The target was FMN reductase from Acrocarpospora macrocephala.

Target sequence: MRVVTVVGNPKPLSRTFRAAEAVVAALVGRPPDEAVDIIGLGADLMDWTSSTVAQKVDLLASADLAVIASPTYKGSYTGLLKIFLDRIAAGRLAGVTAIPVMLAADPRHALAGEVHLKPVLSELGASCPTSAVFLHEDRFDDPAALDAWLPAARRQLRSLLPAEAPR

Starting minibinder sequence: MTIDEVYERAWNSGTLGELYLRLAQGFFELAEEYRRRGLAGSPDYKEALYLARVALRLAVENLRDEARAQ

Structure prediction before any mutation:
């Protein structure tokens, strides 16, 4: 199983980046195989002929599981994430199971991942079988932050996730 | 109950169905506050109702899933 994270925060190695890793660790017990920290692509994001961006799109499209994470700007995911997603042809993410993850300070945006990000990922061809993850940006690293979400997510991802080890 | 209070309870509760139910309650309360202030036609009122309906749908879906898991 190939696991990829994609992070659309304007600062590298952000809280959003760490939250995406935490979701992977909670689901599969290990780090992602690859991480795309979109800010690291820099000016290549504006170059529609960039092979570097194309390679990152191919990396995401080859994943079995992808965590797509963003802070919440203006009630939605970042324009930085959208520039990267705009490089992906409709249907290209067929076969990818995607988990939208959003961090915010304002609980009024708790549904931003469901309302704004998940529909874009579905247009790109990804399957999004879980609820989007909402994390308060000051509590994303709390050990209990995913307690409400994980049991449902494991049931919904049962065919993809490895069996739990005997204990 | 404020939306912040809804989040505090949901953050410390055990299920996603319960979280979304509390969110739906919070968004309905927000919409009702706009209505009482004479803003029932406003974009803010319509958005609060829309989010309440989304949260309620998610609550029903997750409560059903949770019941099947028992």
């Amino acid at each position: 199983m190939r696991v990829v994270t994609v992070v659309g925060n304007p600062k590298p190695l952000s809280r959003t980046f760490r939250a995406a890793e935490a979701v992977v660790a909670a689901l599969v017990g290990r780090p992602p195989d690859e991480a795309v920290d979109i800010i690291g692509l820099g000016a290549d994001l504006m170059d529609w002929t960039s092979s570097t961006v194309a390679q990152k799109v191919d990396l995401l499209a080859s994943a079995d599981l992808a965590v797509i994470a963003s802070p919440t700007y203006k009630g939605s995911y970042t324009g930085l994430l959208k520039i990267f997603l705009d490089r992906i042809a409709a249907g290209r993410l067929a076969g990818v199971t995607a988990i939208p993850v959003m961090l915010a300070a304002d609980p009024r945006h708790a549904l931003a991942g469901e309302v704004h990000l998940k529909p874009v990922l579905s247009e790109l061809g990804a399957s999004c079988p879980t609820s989007a993850v909402f994390l308060h940006e000051d509590r994303f690293d709390d050990p209990a932050a995913l307690d409400a979400w994980l049991p449902a997510a494991r049931r919904q991802l049962r065919s993809l996730l490895p069996a739990e080890a005997p204990r | 109950m404020t939306i912040d209070e809804v989040y505090e309870r949901a953050w410390n509760s055990g299920t996603l169905g319960e979280l979304y139910l509390r969110l739906a309650q919070g968004f309905f309360e927000l919409a009702e506050e706009y209505r009482r202030r004479g803003l029932a036609g406003s974009p803010d009122y319509k958005e609060a109702l829309y989010l309440a309906r989304v949260a309620l749908r998610l609550a029903v879906e997750n409560l059903r899933d949770e019941a099947r898991a028992q």

Every structure and binding effect described here was predicted by computation, not measured.

The first round changed binder Leu19 to Gln, at a position in helix 2 that made no steady contact with the target. Predicted affinity was far lower, and the starting sequence remained the working design. The variant could not be placed reliably on the target, a result that the contacts did not explain.

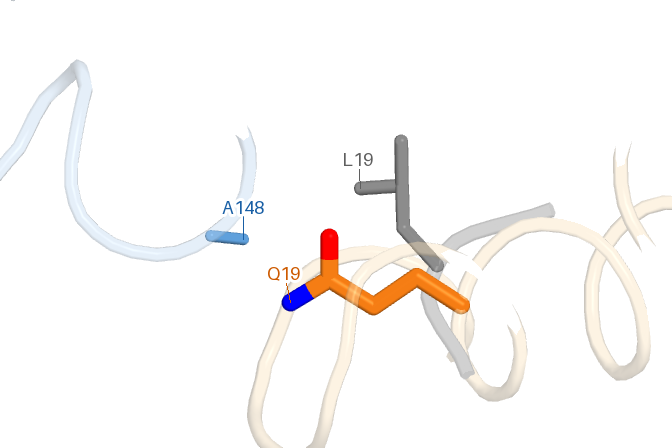
Leu19 to Gln is shown near target Ala148, with the old side chain gray, the new one orange and target residues blue. In every panel, a dashed line is a polar contact in that particular model; the text goes by what most predictions agree on, which may be fewer bonds.

Round 2 combined Thr15 to Phe with Leu16 to Val. The binder's loop residue Thr15 had grazed target Ala148, while Leu16 had packed against target Trp149 and Ala152. The pair was far inferior by the score and was dropped. No dependable binding mode emerged. Valine may have been too short to reach the target helix, or phenylalanine too bulky for the loop.

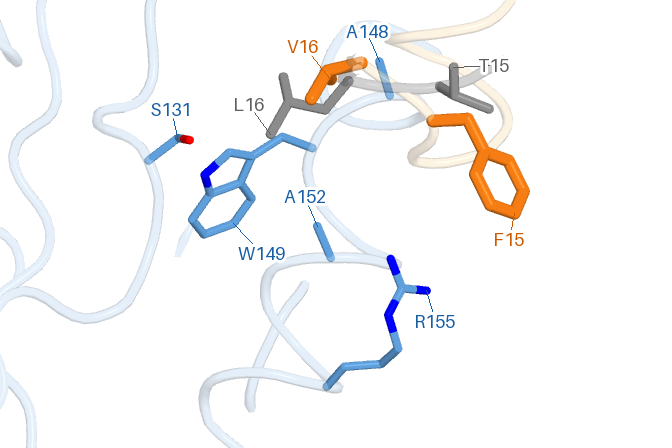
Thr15 to Phe and Leu16 to Val are overlaid on the earlier pose near target Ala148, Trp149 and Ala152.

In round 3, Tyr50 to Arg and Leu51 to Arg replaced two helix 3 residues that had rested on target Val115 and Leu111, respectively. Predicted affinity fell sharply, and neither was kept. The complex had no well-defined arrangement, plausibly because two charged side chains suited this hydrophobic patch poorly.

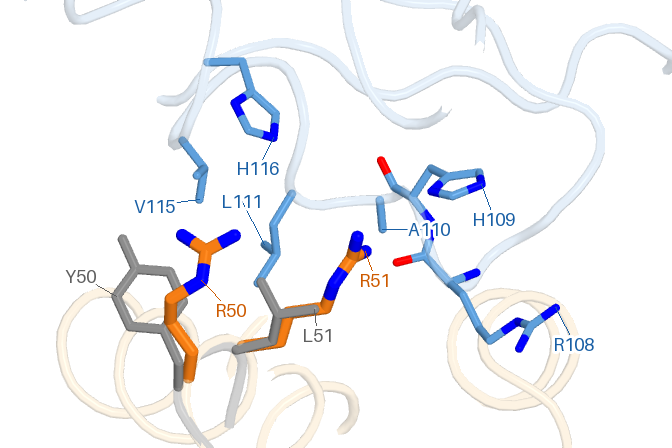
Tyr50 to Arg and Leu51 to Arg are overlaid on the earlier pose near target Leu111 and Val115.

Round 4 tested Ser13 to Asp in the binder's first loop, where serine had only brushed target Ala148. This variant was rejected as far inferior by the score. Its placement was uncertain, and so marginal a contact offered no clear explanation.

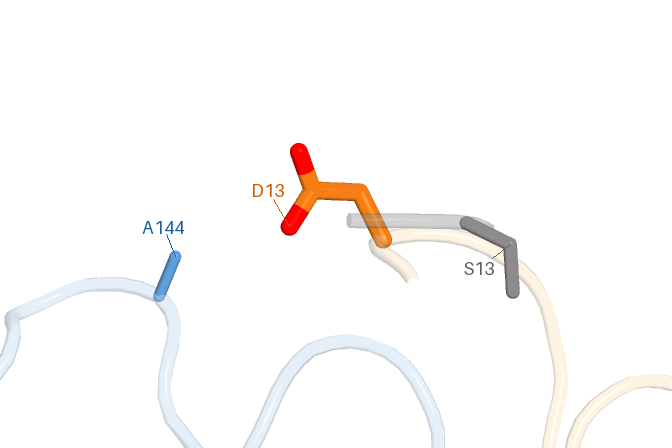
Ser13 to Asp is overlaid on the earlier pose beside target Ala144.

Leu58 to Asn, in round 5, altered a helix 3 residue that had packed against target Glu114. Predicted affinity was much lower, leaving the working design unchanged. No reliable pose was found. Leucine probably covered the nonpolar stem of the glutamate and supported its own helix better than the polar asparagine could.

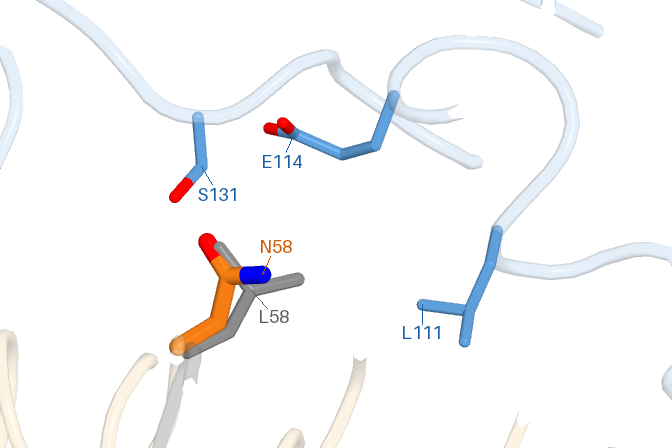
Leu58 to Asn is overlaid on the earlier pose near target Leu111, Glu114 and Ser131.

Round 6 changed Glu66 to Gly late in helix 3, where the glutamate had lightly touched target Arg155. By the score, the variant was far inferior, and it was discarded. It lacked a trustworthy pose. Glycine may have loosened the helix carrying binder Asp65 and Ala69, both partners of Arg155.

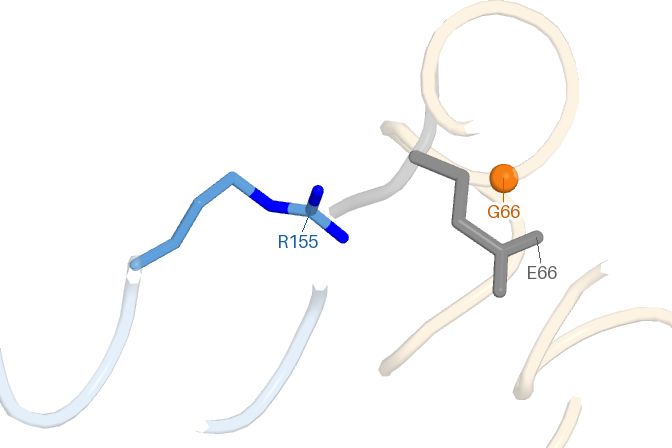
Glu66 to Gly is overlaid on the earlier pose beside target Arg155.

Round 7 paired Tyr7 to Leu with Phe27 to Tyr. In helix 1, Tyr7 had contacted target Pro107, Ala110 and Phe134, and in helix 2, Phe27 had lain against target Arg108 and Leu111. Predicted affinity was far higher, and both substitutions entered the working design. Leu7 packed on Pro107 and Arg108, while Tyr27 retained the phenylalanine's contacts and added a hydrogen bond to the Arg108 backbone. Binder Asp4 gained a salt bridge with Arg108, and binder Trp11 and Leu16 reached target Pro107 and Ala148, respectively. The smaller leucine may have let helix 1 settle against the target loop, although this round did not separate the two substitutions.

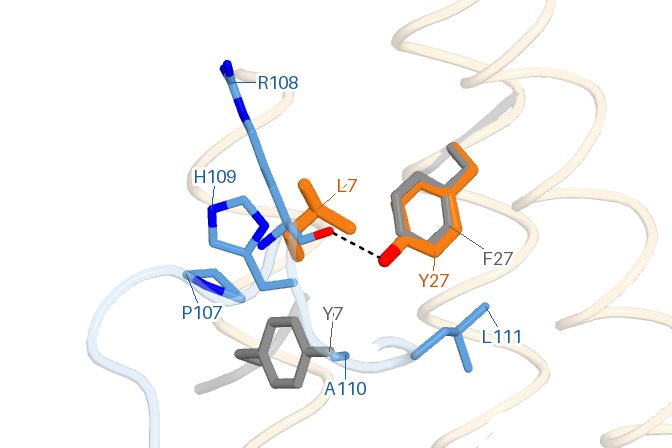
Tyr7 to Leu and Phe27 to Tyr are shown near target Pro107, Arg108, Ala110 and Leu111, with the old binder overlaid on the new pose.

In round 8, Leu7 to Gly removed the side chain lying on target Pro107 and Arg108. Predicted affinity was lower, so leucine stayed. Gly7 scarcely reached Pro107. Binder Ile3 picked up Arg108, but Tyr27 stopped packing on it, and binder Asp4 came near the like-charged target Asp106. The target loop apparently needed some nonpolar bulk opposite it.

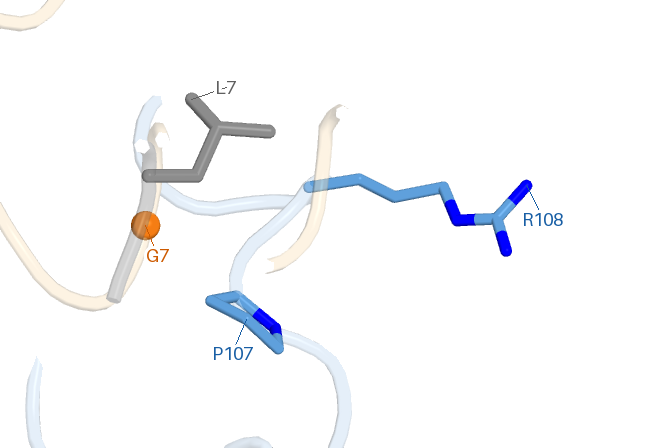
Leu7 to Gly is shown beside target Pro107 and Arg108.

Round 9 tried Leu7 to Tyr with Asp65 to Glu. Leu7 had packed on target Pro107 and Arg108, and Asp65 had formed a salt bridge with target Arg155. The combination proved far inferior by the score and was not retained. Tyr7 contacted Pro107 and target Phe134 but missed Arg108. Glu65 kept the salt bridge and also packed against and hydrogen-bonded to target Gln156. Those additions may not have offset a poorer fit at position 7, though neither substitution was tested alone.

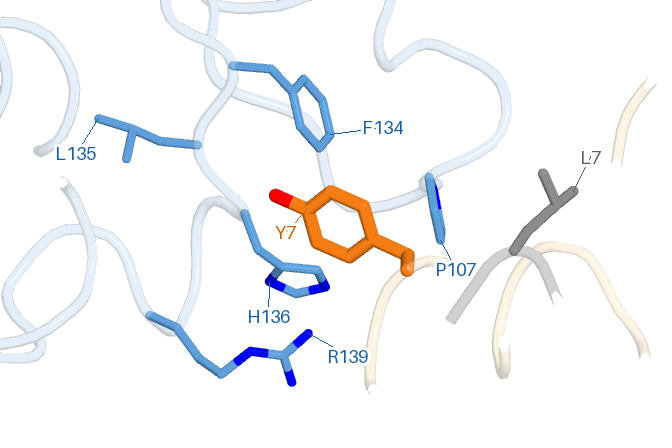
Leu7 to Tyr is shown near target Pro107 and Phe134, with the old binder overlaid on the new pose.

Round 10 combined Leu19 to Gln with Tyr50 to Phe. Leu19 still had no steady target partner, whereas Tyr50 rested on target Val115. The variant was superior by the score and became the working design. Phe50 stayed on Val115, and Gln19 grazed target Ala148. Binder Leu23 gained target Leu111, and binder Trp11 gained target Ala110 while leaving Pro107, Leu135 and His136. A ring without a hydroxyl may have suited the valine better. However, Gln19 alone had fared badly in the starting sequence, so its effect seemed to depend on context, and the credit could not be assigned.

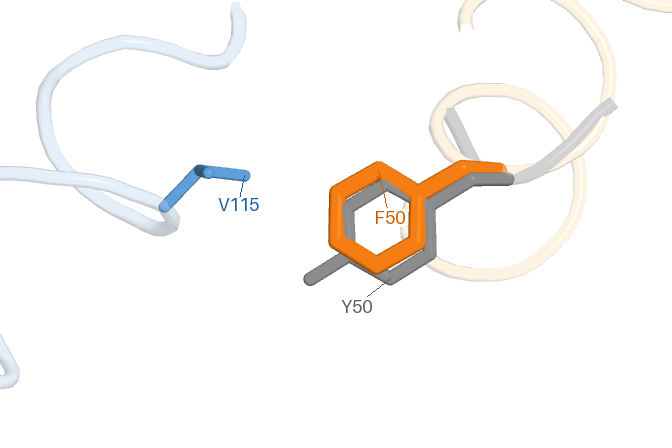
Tyr50 to Phe is shown beside target Val115.

Round 11 applied Leu7 to Tyr and Asp65 to Glu to this updated design, in which Leu7 still contacted target Pro107 and Arg108 and Asp65 paired with target Arg155. Predicted affinity dropped steeply, and the pair was set aside. Tyr7 again lay on target Pro107 and Phe134, while Glu65 hydrogen-bonded to target Gln156 without the salt bridge. Although binder Ile3 gained Arg108, the Asp4 salt bridge and Tyr27 packing there were lost, as was binder Leu23's contact with target Ala110. Weaker engagement of both arginines probably contributed.

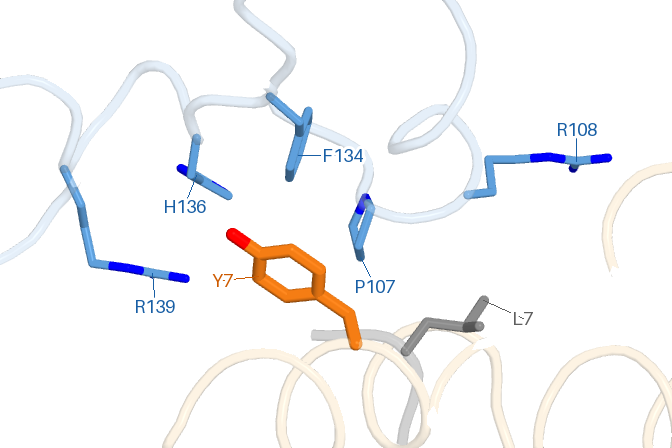
Leu7 to Tyr is shown near target Pro107, Arg108 and Phe134.

In round 12, Ala55 to Ile and Asn62 to Gln enlarged two helix 3 residues. Ala55 had just reached target Leu111, and Asn62 had skimmed target Ser131, Ala152 and Gln156. The result was far inferior by the score and was discarded. The binder found no convincing position, perhaps because one or both sites lacked room for a larger side chain.

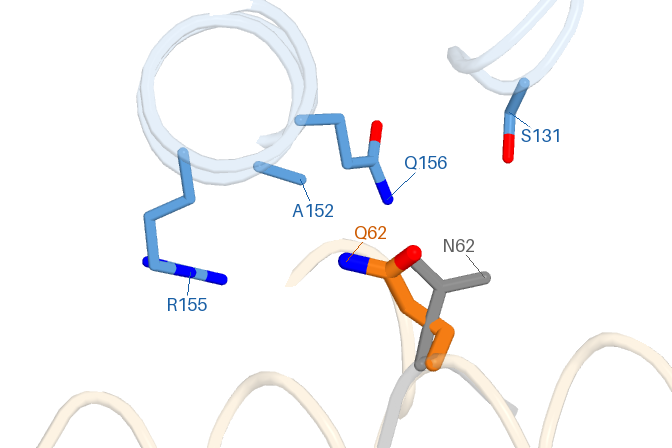
Asn62 to Gln is overlaid on the earlier pose near target Ser131, Ala152 and Gln156.

Round 13 introduced Leu23 to Phe and Leu51 to Val. Both leucines had packed on target Leu111, and Leu23 also on target Ala110. Predicted affinity was lower, and the leucines were retained. Val51 still reached Leu111, but Phe23 touched only Ala110. Binder Tyr27 also lost Leu111, and binder Tyr20 lost a hydrogen bond to target Ser131. The altered shapes seemed to enclose Leu111 less well.

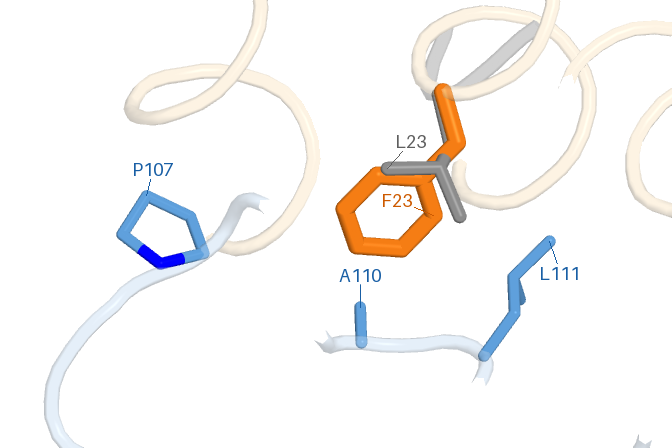
Leu23 to Phe is shown near target Ala110 and Leu111.

Round 14 tested Tyr27 to Phe, removing the hydroxyl from a residue that had hydrogen-bonded to the target Arg108 backbone and packed on Arg108 and Leu111. Predicted affinity was higher, and the substitution was carried forward. Phe27 packed only on Arg108, so the contacts did not explain the gain. The hydrogen bond may not have repaid the cost of burying a hydroxyl. The result also suggested that Leu7 had driven the improvement in round 7.

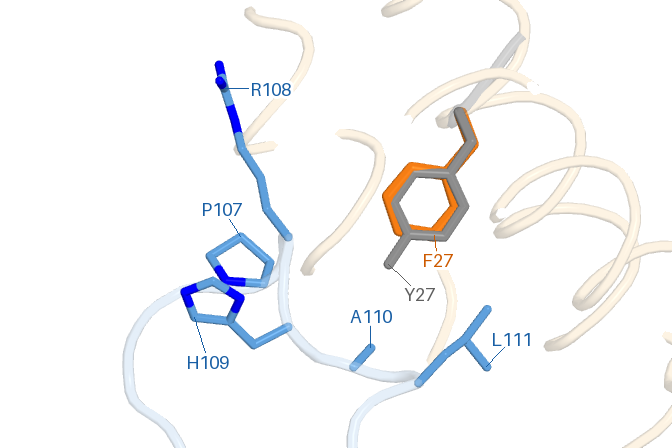
Tyr27 to Phe is shown near target Arg108 and Leu111.

Trp11 to Pro and Gln19 to Tyr came together in round 15. Trp11, in helix 1, had covered target Ala110 and Phe134, and Gln19 had grazed target Ala148. The score marked the variant as far inferior, and it was dropped. Pro11 lay against target Ala145 and made a backbone hydrogen bond with Ala148, while binder Leu16 gained target Ala152. Tyr19 only brushed Ala110 and Phe134. Proline probably distorted the helix and left the tryptophan's patch poorly covered, though Tyr19 may have contributed.

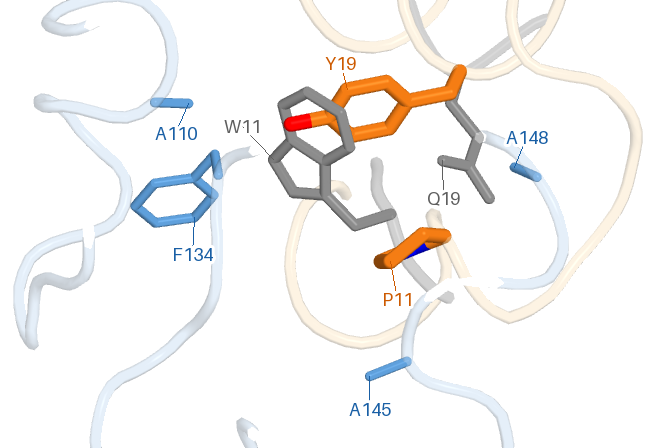
Trp11 to Pro and Gln19 to Tyr are shown near target Ala110, Phe134, Ala145 and Ala148.

Round 16 combined Trp11 to Phe, at the same contact with target Ala110 and Phe134, with Glu29 to Arg, at a helix 2 position lacking a steady target partner. Predicted affinity was essentially unchanged, and the working design stood. Phe11 preserved both contacts, and Arg29 made no lasting ones. A smaller aromatic ring therefore appeared sufficient at position 11.

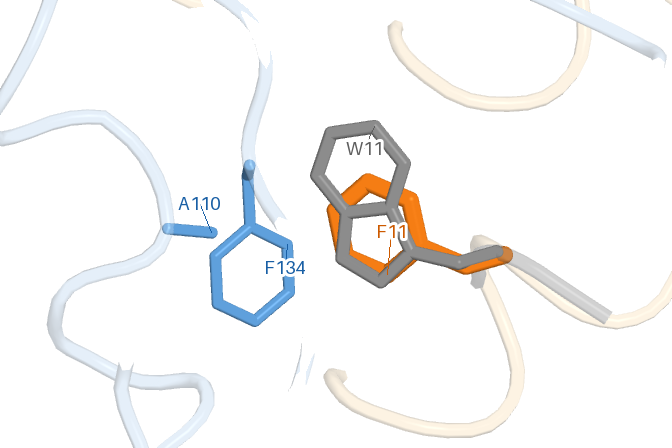
Trp11 to Phe is shown beside target Ala110 and Phe134.

In round 17, Leu7 to Tyr accompanied Ser13 to Asp. Leu7 had packed on target Pro107 and Arg108, while Ser13 now had no steady target contact. Predicted affinity was far lower, and neither was adopted. Tyr7 kept both partners and added target Ala110 and a hydrogen bond to the Arg108 backbone, while Asp13 remained unengaged. Binder Ile3, Arg57 and Asn62 gained contacts with target Arg108, Glu114 and Ser131, respectively. However, binder Glu8 lost its salt bridge with target Arg139, Tyr20 lost target Leu111, and Leu23 lost Ala110. Tyrosine may have displaced this packing, but Asp13 had also been unfavorable alone.

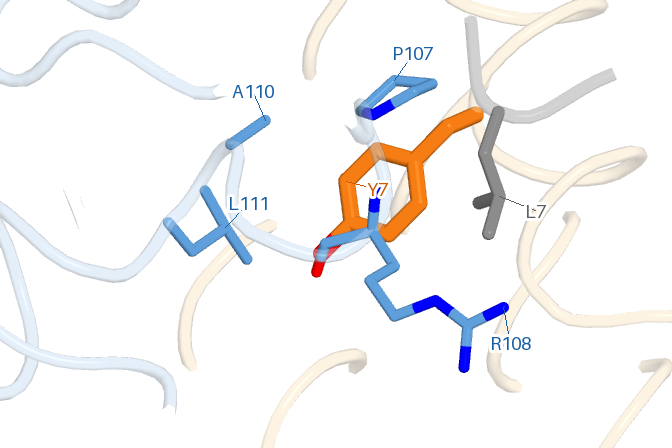
Leu7 to Tyr is shown near target Pro107, Arg108 and Ala110.

Round 18 made the substitutions Leu16 to Ala and Phe50 to Asp. Leu16 had packed against target Ala148 and Trp149, and Phe50 against target Val115. The variant was far inferior by the score and was not kept. Ala16 barely reached Ala148, and Asp50 had no steady contact. Two hydrophobic patches were thus left less covered, which probably explained the decline.

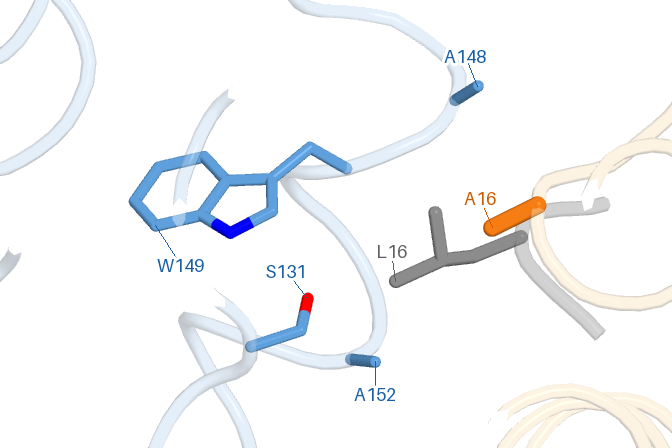
Leu16 to Ala is shown near target Ala148 and Trp149.

The best design was the one from round 14, which differed from the start by Tyr7 to Leu, Leu19 to Gln and Tyr50 to Phe. Its predicted affinity was far higher than that of the start, and its interface was modelled with confidence.

Final sequence: MTIDEVLERAWNSGTLGEQYLRLAQGFFELAEEYRRRGLAGSPDYKEALFLARVALRLAVENLRDEARAQ

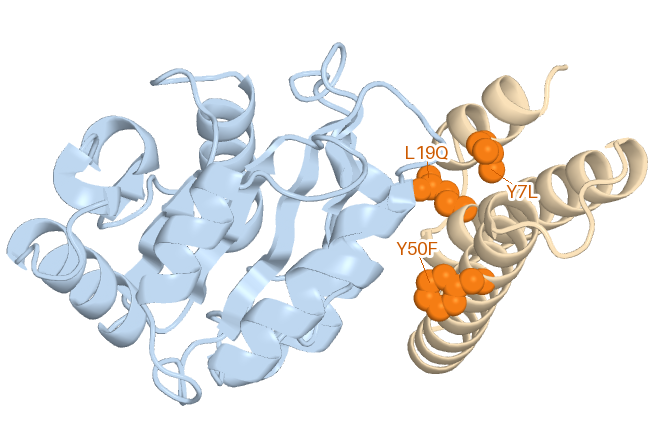
The final complex is shown with the target pale blue, the binder pale orange and the side chains that differ from the start as orange spheres.

Overall, the predictions favored nonpolar side chains of well-matched size. Against target Pro107 and Arg108, they preferred leucine at binder position 7 and phenylalanine at 27. Target Ala110 and Phe134 accepted either tryptophan or phenylalanine at 11, and Ala148 and Trp149 were best covered by leucine at 16. Binder Tyr20, Leu23, Leu51 and Val54 surrounded target Leu111, with Phe50 and Val54 on Val115 and Leu58 on Glu114. Around this packing, binder Asp4, Glu8 and Asp65 formed salt bridges with target Arg108, Arg139 and Arg155, respectively, and binder Tyr34 hydrogen-bonded to Arg108.

As single substitutions, the predictions disfavored glycine at 7 or 66, aspartate at 13 and asparagine at 58, and Gln19 was accepted only in a changed background. They also disfavored combinations that restored tyrosine at 7, put proline at 11, shortened 16, charged 50 or 51, or enlarged 55 and 62. Added hydrogen bonds did not reliably raise predicted affinity, which more often favored keeping the hydrophobic packing intact.